Scientist: The target is an Asp23/Gls24 family envelope stress response protein from Chloroflexota: MSETNPLGNIFVSHRAIASIAHMAAIESYGVVGLAAKNLAEDLANKIVKDPSKGVEVEFKDDGIIVDLYIIVEYGTRIKMVTSSVAENVRYQIEKWLELPVKEVNVHVRGLRISDTD

The starting minibinder is: SAKMVKKLRKAIKQARVMLRQAISDYNDEEFDNAKIIKRLIDQVAKKLAKAAKMFKNAKSEKDLAKVLKALKQVFKTIEKLFEQIPGNGPDDNQ

Folding the sequences together gives this model.
């Protein structure tokens, strides 16, 4: 059933969701950037610039599922970084788009050693 | 080729960094799926050591192609490993 209610056409693009998720992720402490989903394909943890390459969105009847693929700074706690990203992504999507978020799954696809001063 | 050698060397370094991070998290955190994580760490370590040895001994483009193939398997296992760390960590506060 494609139409749902008389409120009209409330359409939120995959690109809009991906852009918000991308922004929220890179703002999170310990995140260097987003990466491609399939690490083994390229053998590289390249930072992607196009949000659609590092964020996947799936629409379900009761909300959206967001999958992010990130590059994390070496030496951080992976669980802490991924939890923080998931929380911030959910918060930003719900705040800006008022969409129910069913899941935010954060996948580490690379680490970078920072040359901090 | 010189580009391929540089790519493979960088990939081995990245795999070592990811393995070291996973070992550190495994030792420092509590995981419900600790046995699975340990098994994947051991698999990555074994496959990576083999790939690194192949790279050290590589003398031809055919050898480098074999190293590339071995490293793809290493990174497939690393992906599985890092799927276990976030999904079974601390309480999922969504």

All structures and outcomes here come from comparing computed predictions, not from measurements.

Can binder Leu68 to Trp be regarded as beneficial for engaging the target?

Colleague: No, it is predicted to be inconsequential. Either residue, on helix 3, rests against target Leu43, so the larger ring finds no new partner. The starting design remains the template, the best design so far, on which each variant is built.

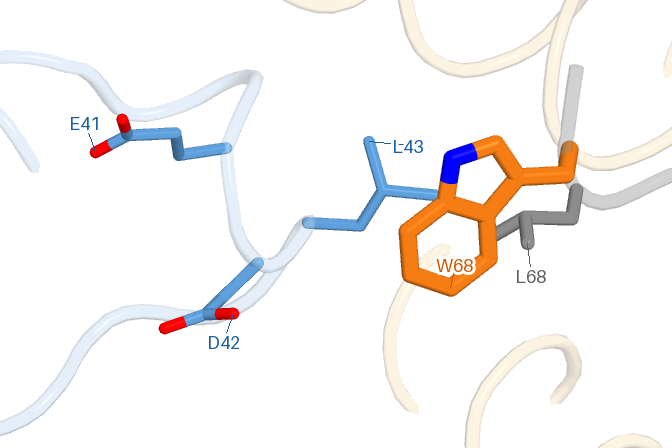
Leu68 to Trp is shown with the old side chain gray, the new one orange, and target Glu41, Asp42 and Leu43 blue. Throughout, dashed lines are the polar contacts of just the one model drawn; the text follows the consensus of the predictions, so the two can differ.

Scientist: Are Lys76 to Gln and Glu83 to Leu together likely to hurt the interaction?

Colleague: Yes, they are predicted to hurt it. On helix 3, position 76 loses a faint touch on target Ala40. Leu83 still meets target His107 but cannot hydrogen-bond to it or pair with Arg109, and binder Glu79 stops packing against target Leu39. This variant alone cannot apportion the blame.

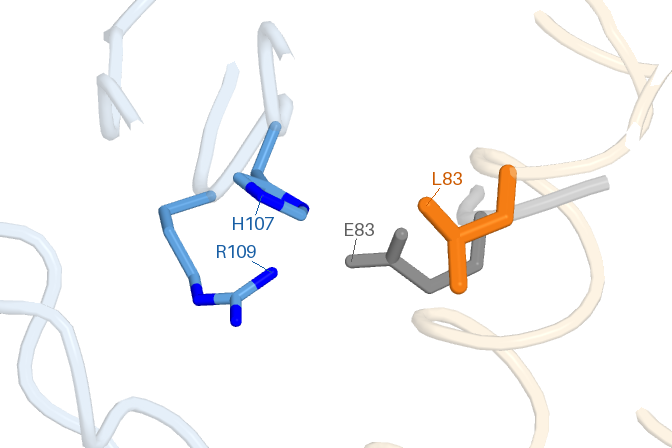
Glu83 to Leu appears with target His107 and Arg109.

Scientist: Does Asp25 to Tyr improve or worsen binding?

Colleague: It greatly worsens predicted binding. Asp25, on helix 1, lies against target Ile78 and hydrogen-bonds to its backbone, whereas tyrosine holds no lasting contact. The ring probably cannot fit where a small carboxylate accepts that bond.

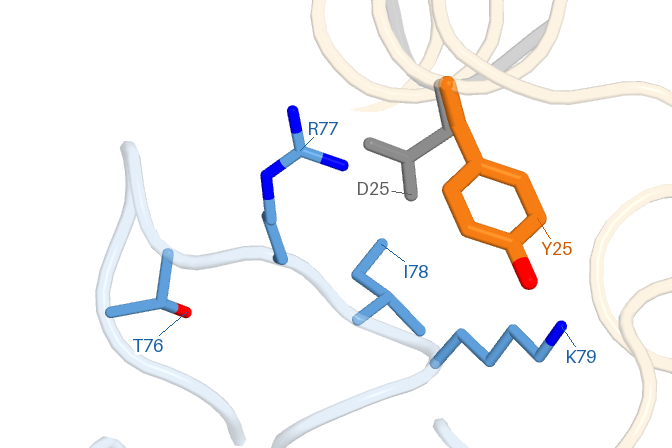
Asp25 to Tyr is shown beside target Thr76 through Lys79.

Scientist: Suppose Gln21 to Asn were present. Would this be a poorer binder?

Colleague: Yes, a far poorer one in the model. Gln21, on helix 1, nestles among target Tyr74, Ile78 and Leu111 and hydrogen-bonds to the backbone of Gly75 and Thr76. Asparagine keeps the bonds but packs only against Leu111, and binder Asp25 loses its packing with target Ile78. The amide alone seems insufficient without glutamine's reach.

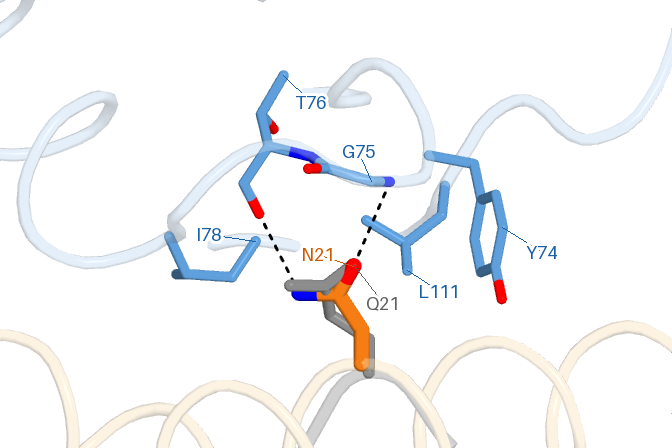
Gln21 to Asn appears among target Tyr74, Gly75, Thr76, Ile78 and Leu111.

Scientist: Can Glu83 to Lys be considered beneficial?

Colleague: No, it is predicted to make little difference. Lysine gives up the contacts with target His107 and Arg109, and binder Leu71 leaves target Leu43. The contacts do not explain why this charge reversal is tolerated.

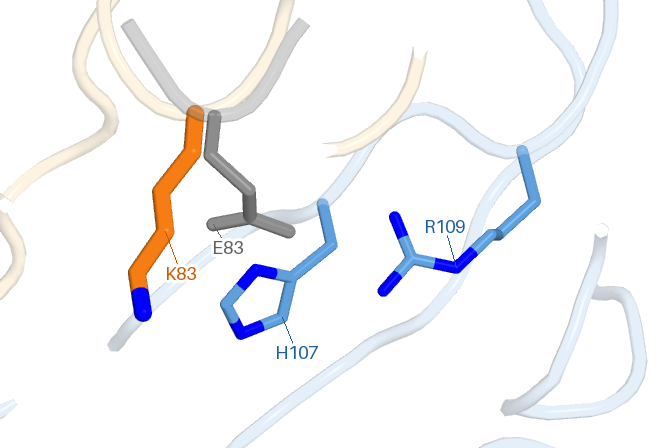
Glu83 to Lys is drawn with target His107 and Arg109.

Scientist: Is Lys72 to Val likely to hurt the interaction?

Colleague: No, the modelled interaction stays about the same. This helix 3 lysine leans on target Leu43, while valine only grazes Ala40, Leu43 and Ala44. Binder Lys7 and Lys76 gain contacts on that loop as Leu71 loses one, perhaps balancing out.

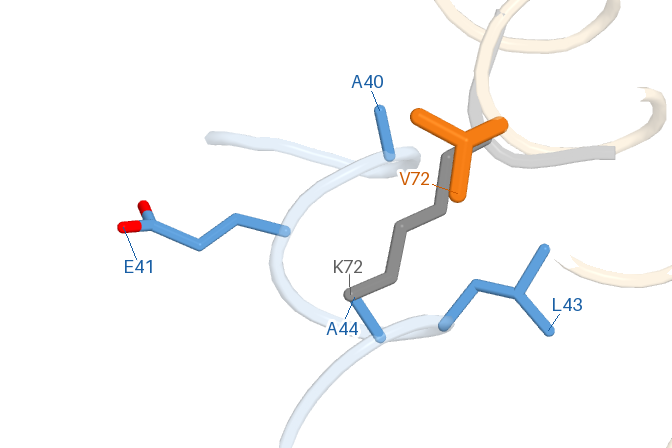
Lys72 to Val appears near target Ala40, Leu43 and Ala44.

Scientist: Can you tell me whether Lys76 to Leu improves or worsens binding?

Colleague: Neither; the prediction looks neutral. Leucine settles against target Ala40, which lysine only brushes, but covering so small a side chain may add little.

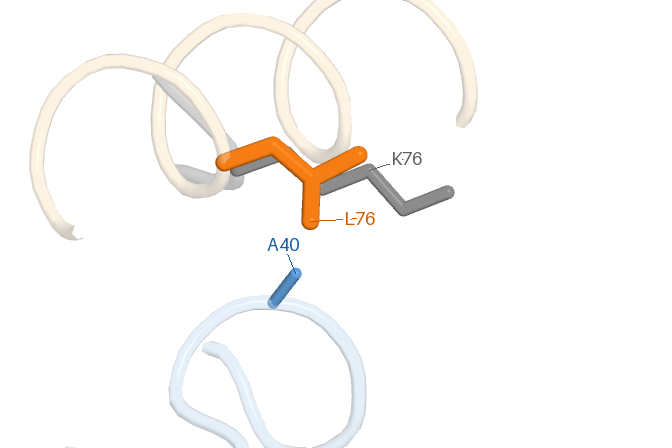
Lys76 to Leu is shown with target Ala40.

Scientist: Suppose Glu83 to Leu were present alone. Would the binder be poorer?

Colleague: Yes, it is predicted to be poorer, even without the replacement at 76. Packing against target His107 survives, but the hydrogen bond to it and the salt bridge to Arg109 go. Since lysine loses those harmlessly, the cost may lie in putting a hydrophobic group at a polar site.

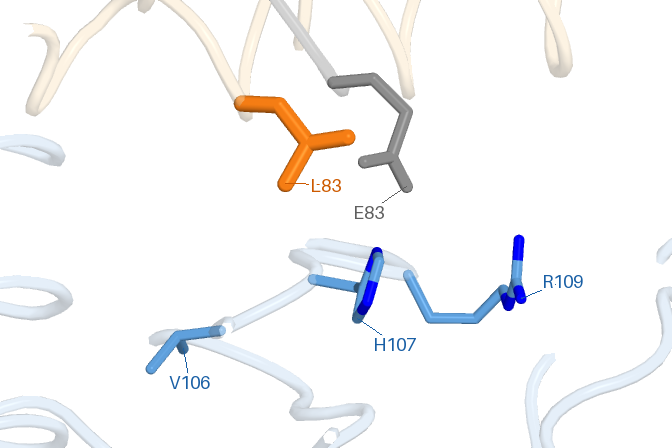
Glu83 to Leu appears with target Val106, His107 and Arg109.

Scientist: Is Gln94 to His beneficial for engagement?

Colleague: No, it is inconsequential in the model. The binder's last residue loses its hydrogen bond to target Arg90, a bond probably worth little on a flexible tail.

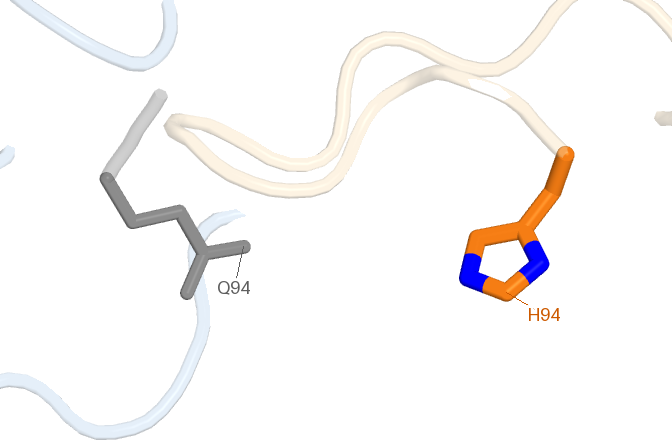
Gln94 to His is shown with the old binder laid onto the new pose and no target residue close enough to draw.

Scientist: Is Glu83 to Asp likely to hurt?

Colleague: No, it is expected to help. Aspartate keeps the hydrogen bond to target His107 and the salt bridge to Arg109, though it no longer packs against the histidine. Being one carbon shorter, it may sacrifice less freedom to make those bonds. This variant becomes the template.

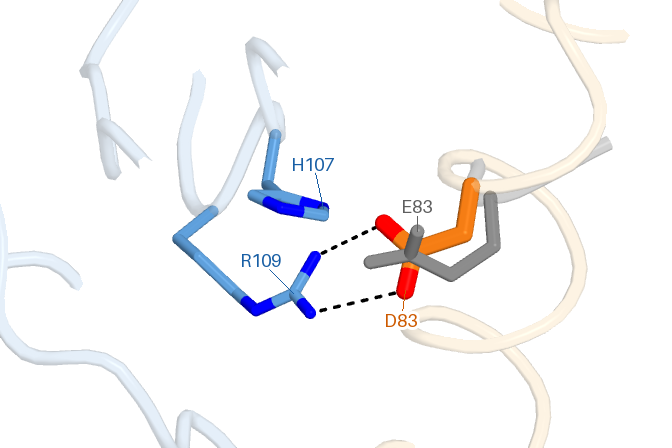
Glu83 to Asp is shown beside target His107 and Arg109.

Scientist: Does Asp25 to Ile improve or worsen binding?

Colleague: It worsens computed binding severely. Isoleucine still touches target Ile78, but its side chain cannot bond to the backbone. Binder Gln21 also loses its hold on target Tyr74, Gly75 and Thr76, suggesting that positions 21 and 25 support each other.

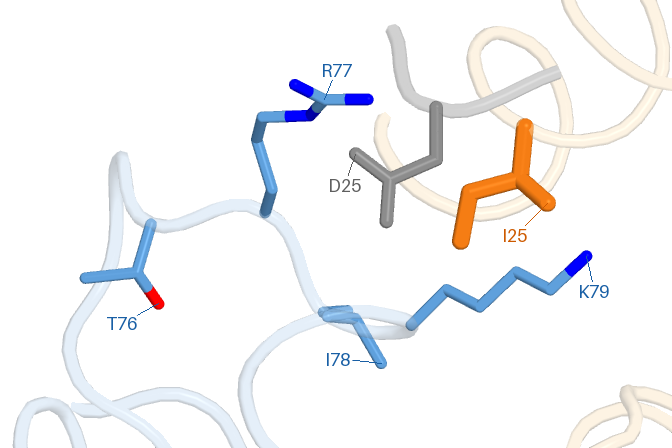
Asp25 to Ile appears alongside target Thr76 through Lys79.

Scientist: With Lys72 to Glu, would the binder be poorer?

Colleague: No, it is predicted to be about as good. In this template lysine only skims target Ala40 and Leu43; glutamate does likewise and brushes Ala44. Charge seems unimportant here.

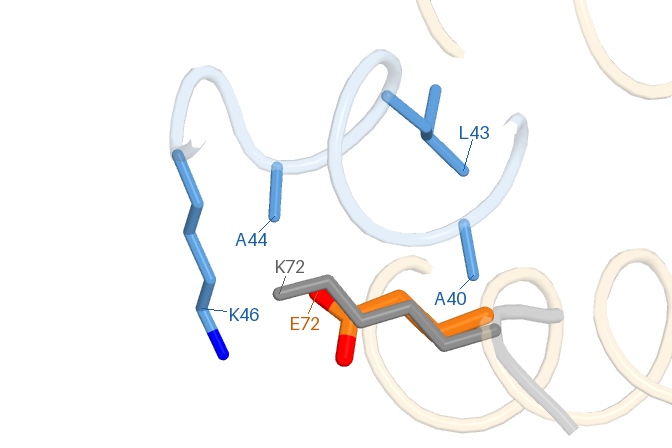
Lys72 to Glu is drawn with target Ala40, Leu43, Ala44 and Lys46.

Scientist: Can Met18 to Glu with Asp25 to Asn be regarded as beneficial?

Colleague: No, the pair is predicted to be highly detrimental. On helix 1, Glu18 keeps target Gly110 and Leu111 and adds a bond to the latter's backbone, but loses Leu39. Binder Glu79 also lets go of Leu39, while gaining a salt bridge to target Arg109. Asn25 retains aspartate's contacts. Uncovering Leu39 or removing the charge at 25 could each be responsible.

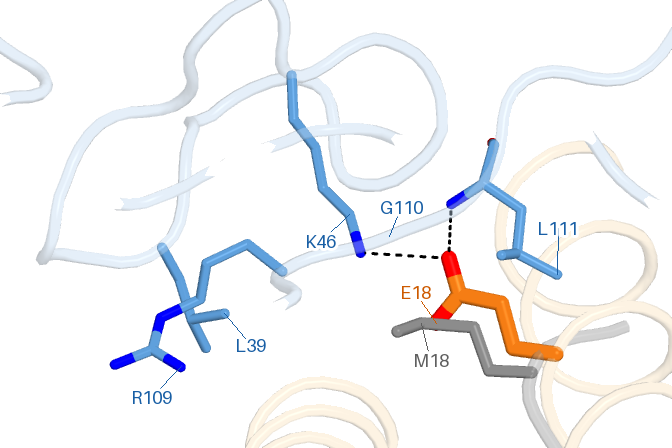
Met18 to Glu appears among target Leu39, Arg109, Gly110 and Leu111.

Scientist: Is Phe75 to Leu likely to hurt the interaction?

Colleague: No, the prediction is that it helps. Both residues, on helix 3, cover target Leu39, Ala40 and Leu43. Binder Lys7 now packs against target Leu43 and binder Asp83 against target His107, so the smaller hydrophobic group may let the helices seat better. Leu75 joins Asp83 in the template.

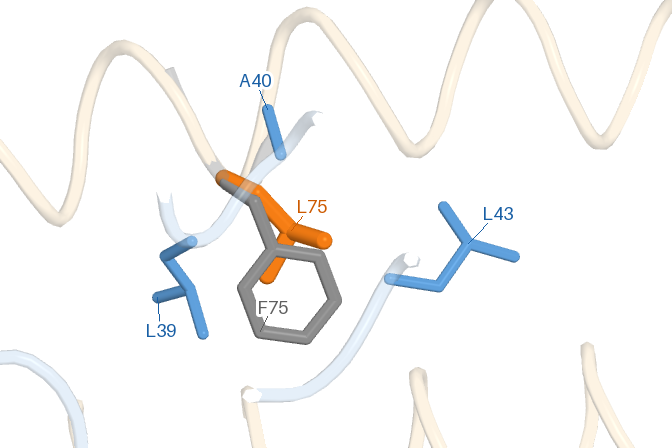
Phe75 to Leu is shown with target Leu39, Ala40 and Leu43.

Scientist: Does Lys7 to Arg improve or worsen binding?

Colleague: Neither; it is modelled as neutral. Both long, positive side chains reach from helix 1 to target Leu43, and arginine adds no contact.

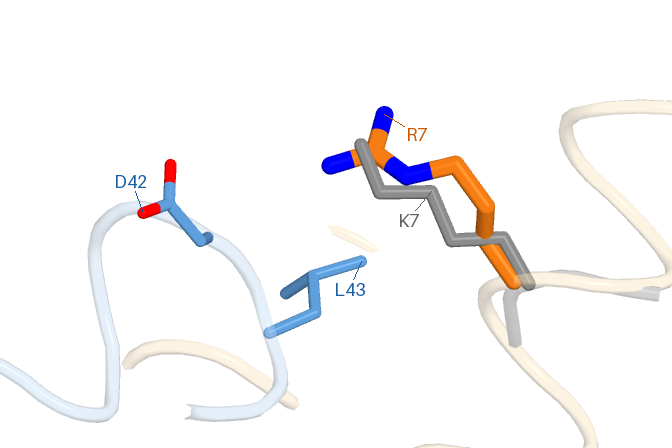
Lys7 to Arg appears near target Asp42 and Leu43.

Scientist: Suppose Val17 to Ile and Pro86 to Ala were present. Would the binder be poorer?

Colleague: No, a better one is predicted. Ile17, on helix 1, meets the same target Tyr74, Leu111 and Ile113, perhaps filling that hydrophobic patch more fully. On helix 3, Pro86 hardly reaches target Lys79 and Thr82, whereas Ala86 hydrogen-bonds through its backbone to Lys79 and sits against Thr82. Either replacement could account for the gain, and both enter the template.

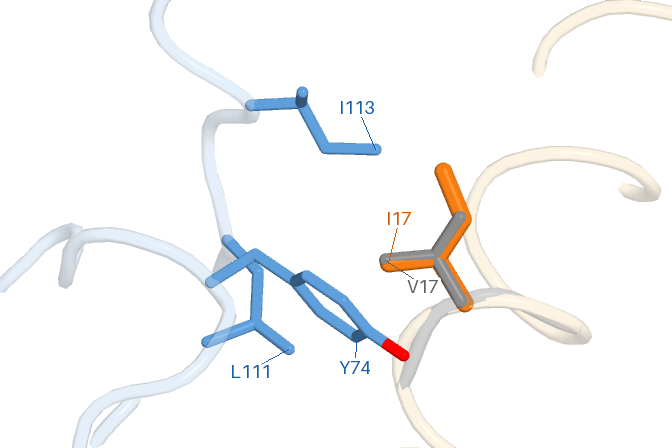
Val17 to Ile is drawn with target Tyr74, Leu111 and Ile113.

Scientist: Are Leu68 to Val and Ala86 to Asp beneficial together?

Colleague: No, they are detrimental in the model. Val68 still contacts target Leu43. Asp86 keeps target Thr82 and trades the Lys79 bond for packing and a backbone bond with target Val108. Burying a charge may be costly, but the shorter valine could also contribute.

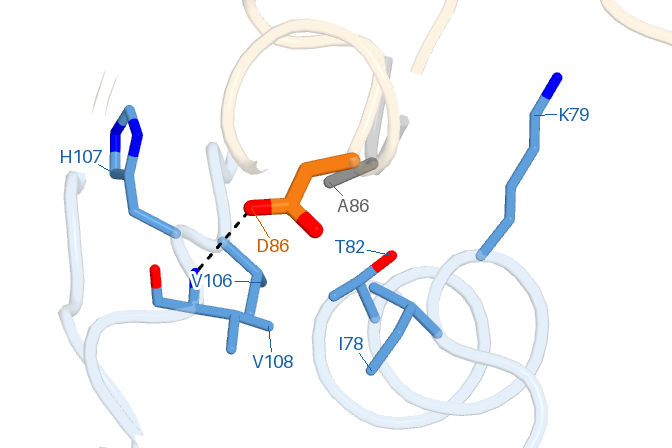
Ala86 to Asp appears near target Lys79, Thr82 and Val108.

Scientist: Is Asn93 to Ile likely to hurt?

Colleague: No, the predicted interaction is much the same. Neither residue, in the binder's tail, makes lasting contact with the target.

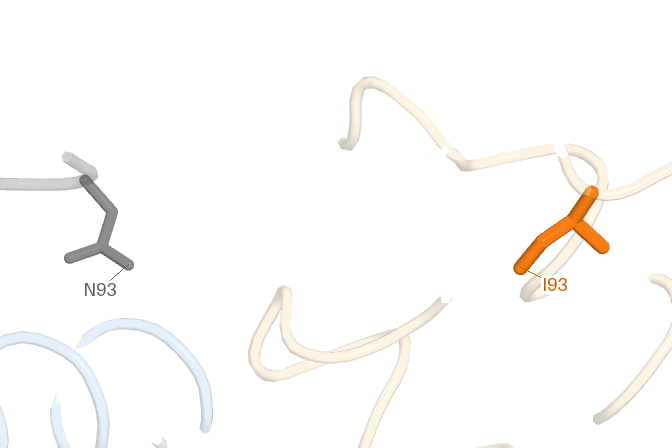
Asn93 to Ile is shown with the old binder overlaid on the new pose and no target residue near enough to draw.

Scientist: Does Gln21 to Leu improve or worsen binding?

Colleague: It sharply worsens predicted binding. Leucine keeps target Ile78 and Leu111 but loses Tyr74 and the backbone bonds to Gly75 and Thr76. Binder Gln14 and Ala86 lose hydrogen bonds too, and new contacts from binder Asp25, Glu29 and Glu30 to target Lys79 do not compensate. Taken with asparagine, this suggests the site needs both length and an amide.

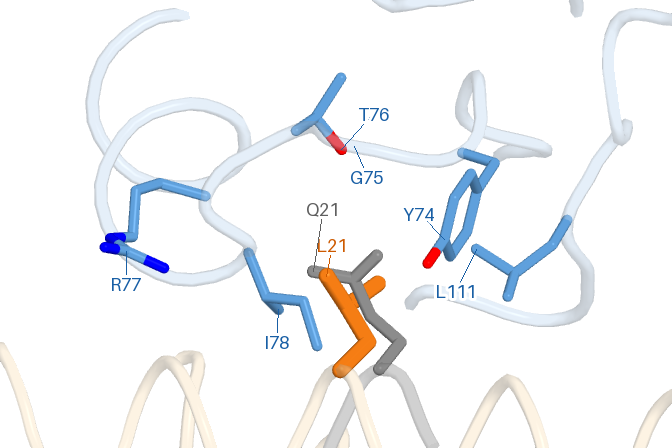
Gln21 to Leu appears among target Tyr74 through Ile78 and Leu111.

Scientist: Which design is best overall?

Colleague: The template carrying Val17 to Ile, Phe75 to Leu, Glu83 to Asp and Pro86 to Ala. It is predicted to bind far better than the start, with a confidently modelled interface.

Its sequence is: SAKMVKKLRKAIKQARIMLRQAISDYNDEEFDNAKIIKRLIDQVAKKLAKAAKMFKNAKSEKDLAKVLKALKQVLKTIEKLFDQIAGNGPDDNQ

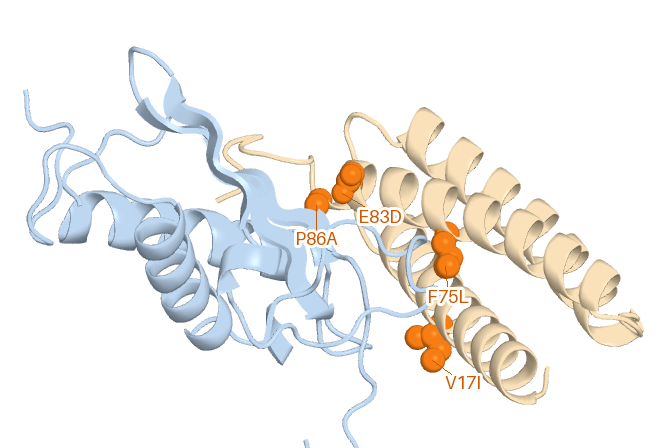
The final complex shows the target pale blue, the binder pale orange, and side chains differing from the start as orange spheres.

Scientist: What does this target want from a binder?

Colleague: The predictions favor Gln21 and Asp25 on the binder, bonding to the target backbone at Gly75, Thr76 and Ile78, with acidic side chains around target Arg77. They favor moderately sized hydrophobic groups nearby: binder Ile17 and Met18 against target Leu111, and binder Leu75 against target Leu39, Ala40 and Leu43. Position 83 does best with a short acid facing target His107 and Arg109. Alanine suits position 86, though its benefit is seen only together with Ile17.

Single replacements at binder positions 7, 68, 72, 76, 93 and 94 change little. The predictions argue against leucine at 83 and, less certainly because they come in paired replacements, acids at 18 and 86. Above all, they favor leaving Gln21 and Asp25 intact, since every variant altering either fares far worse.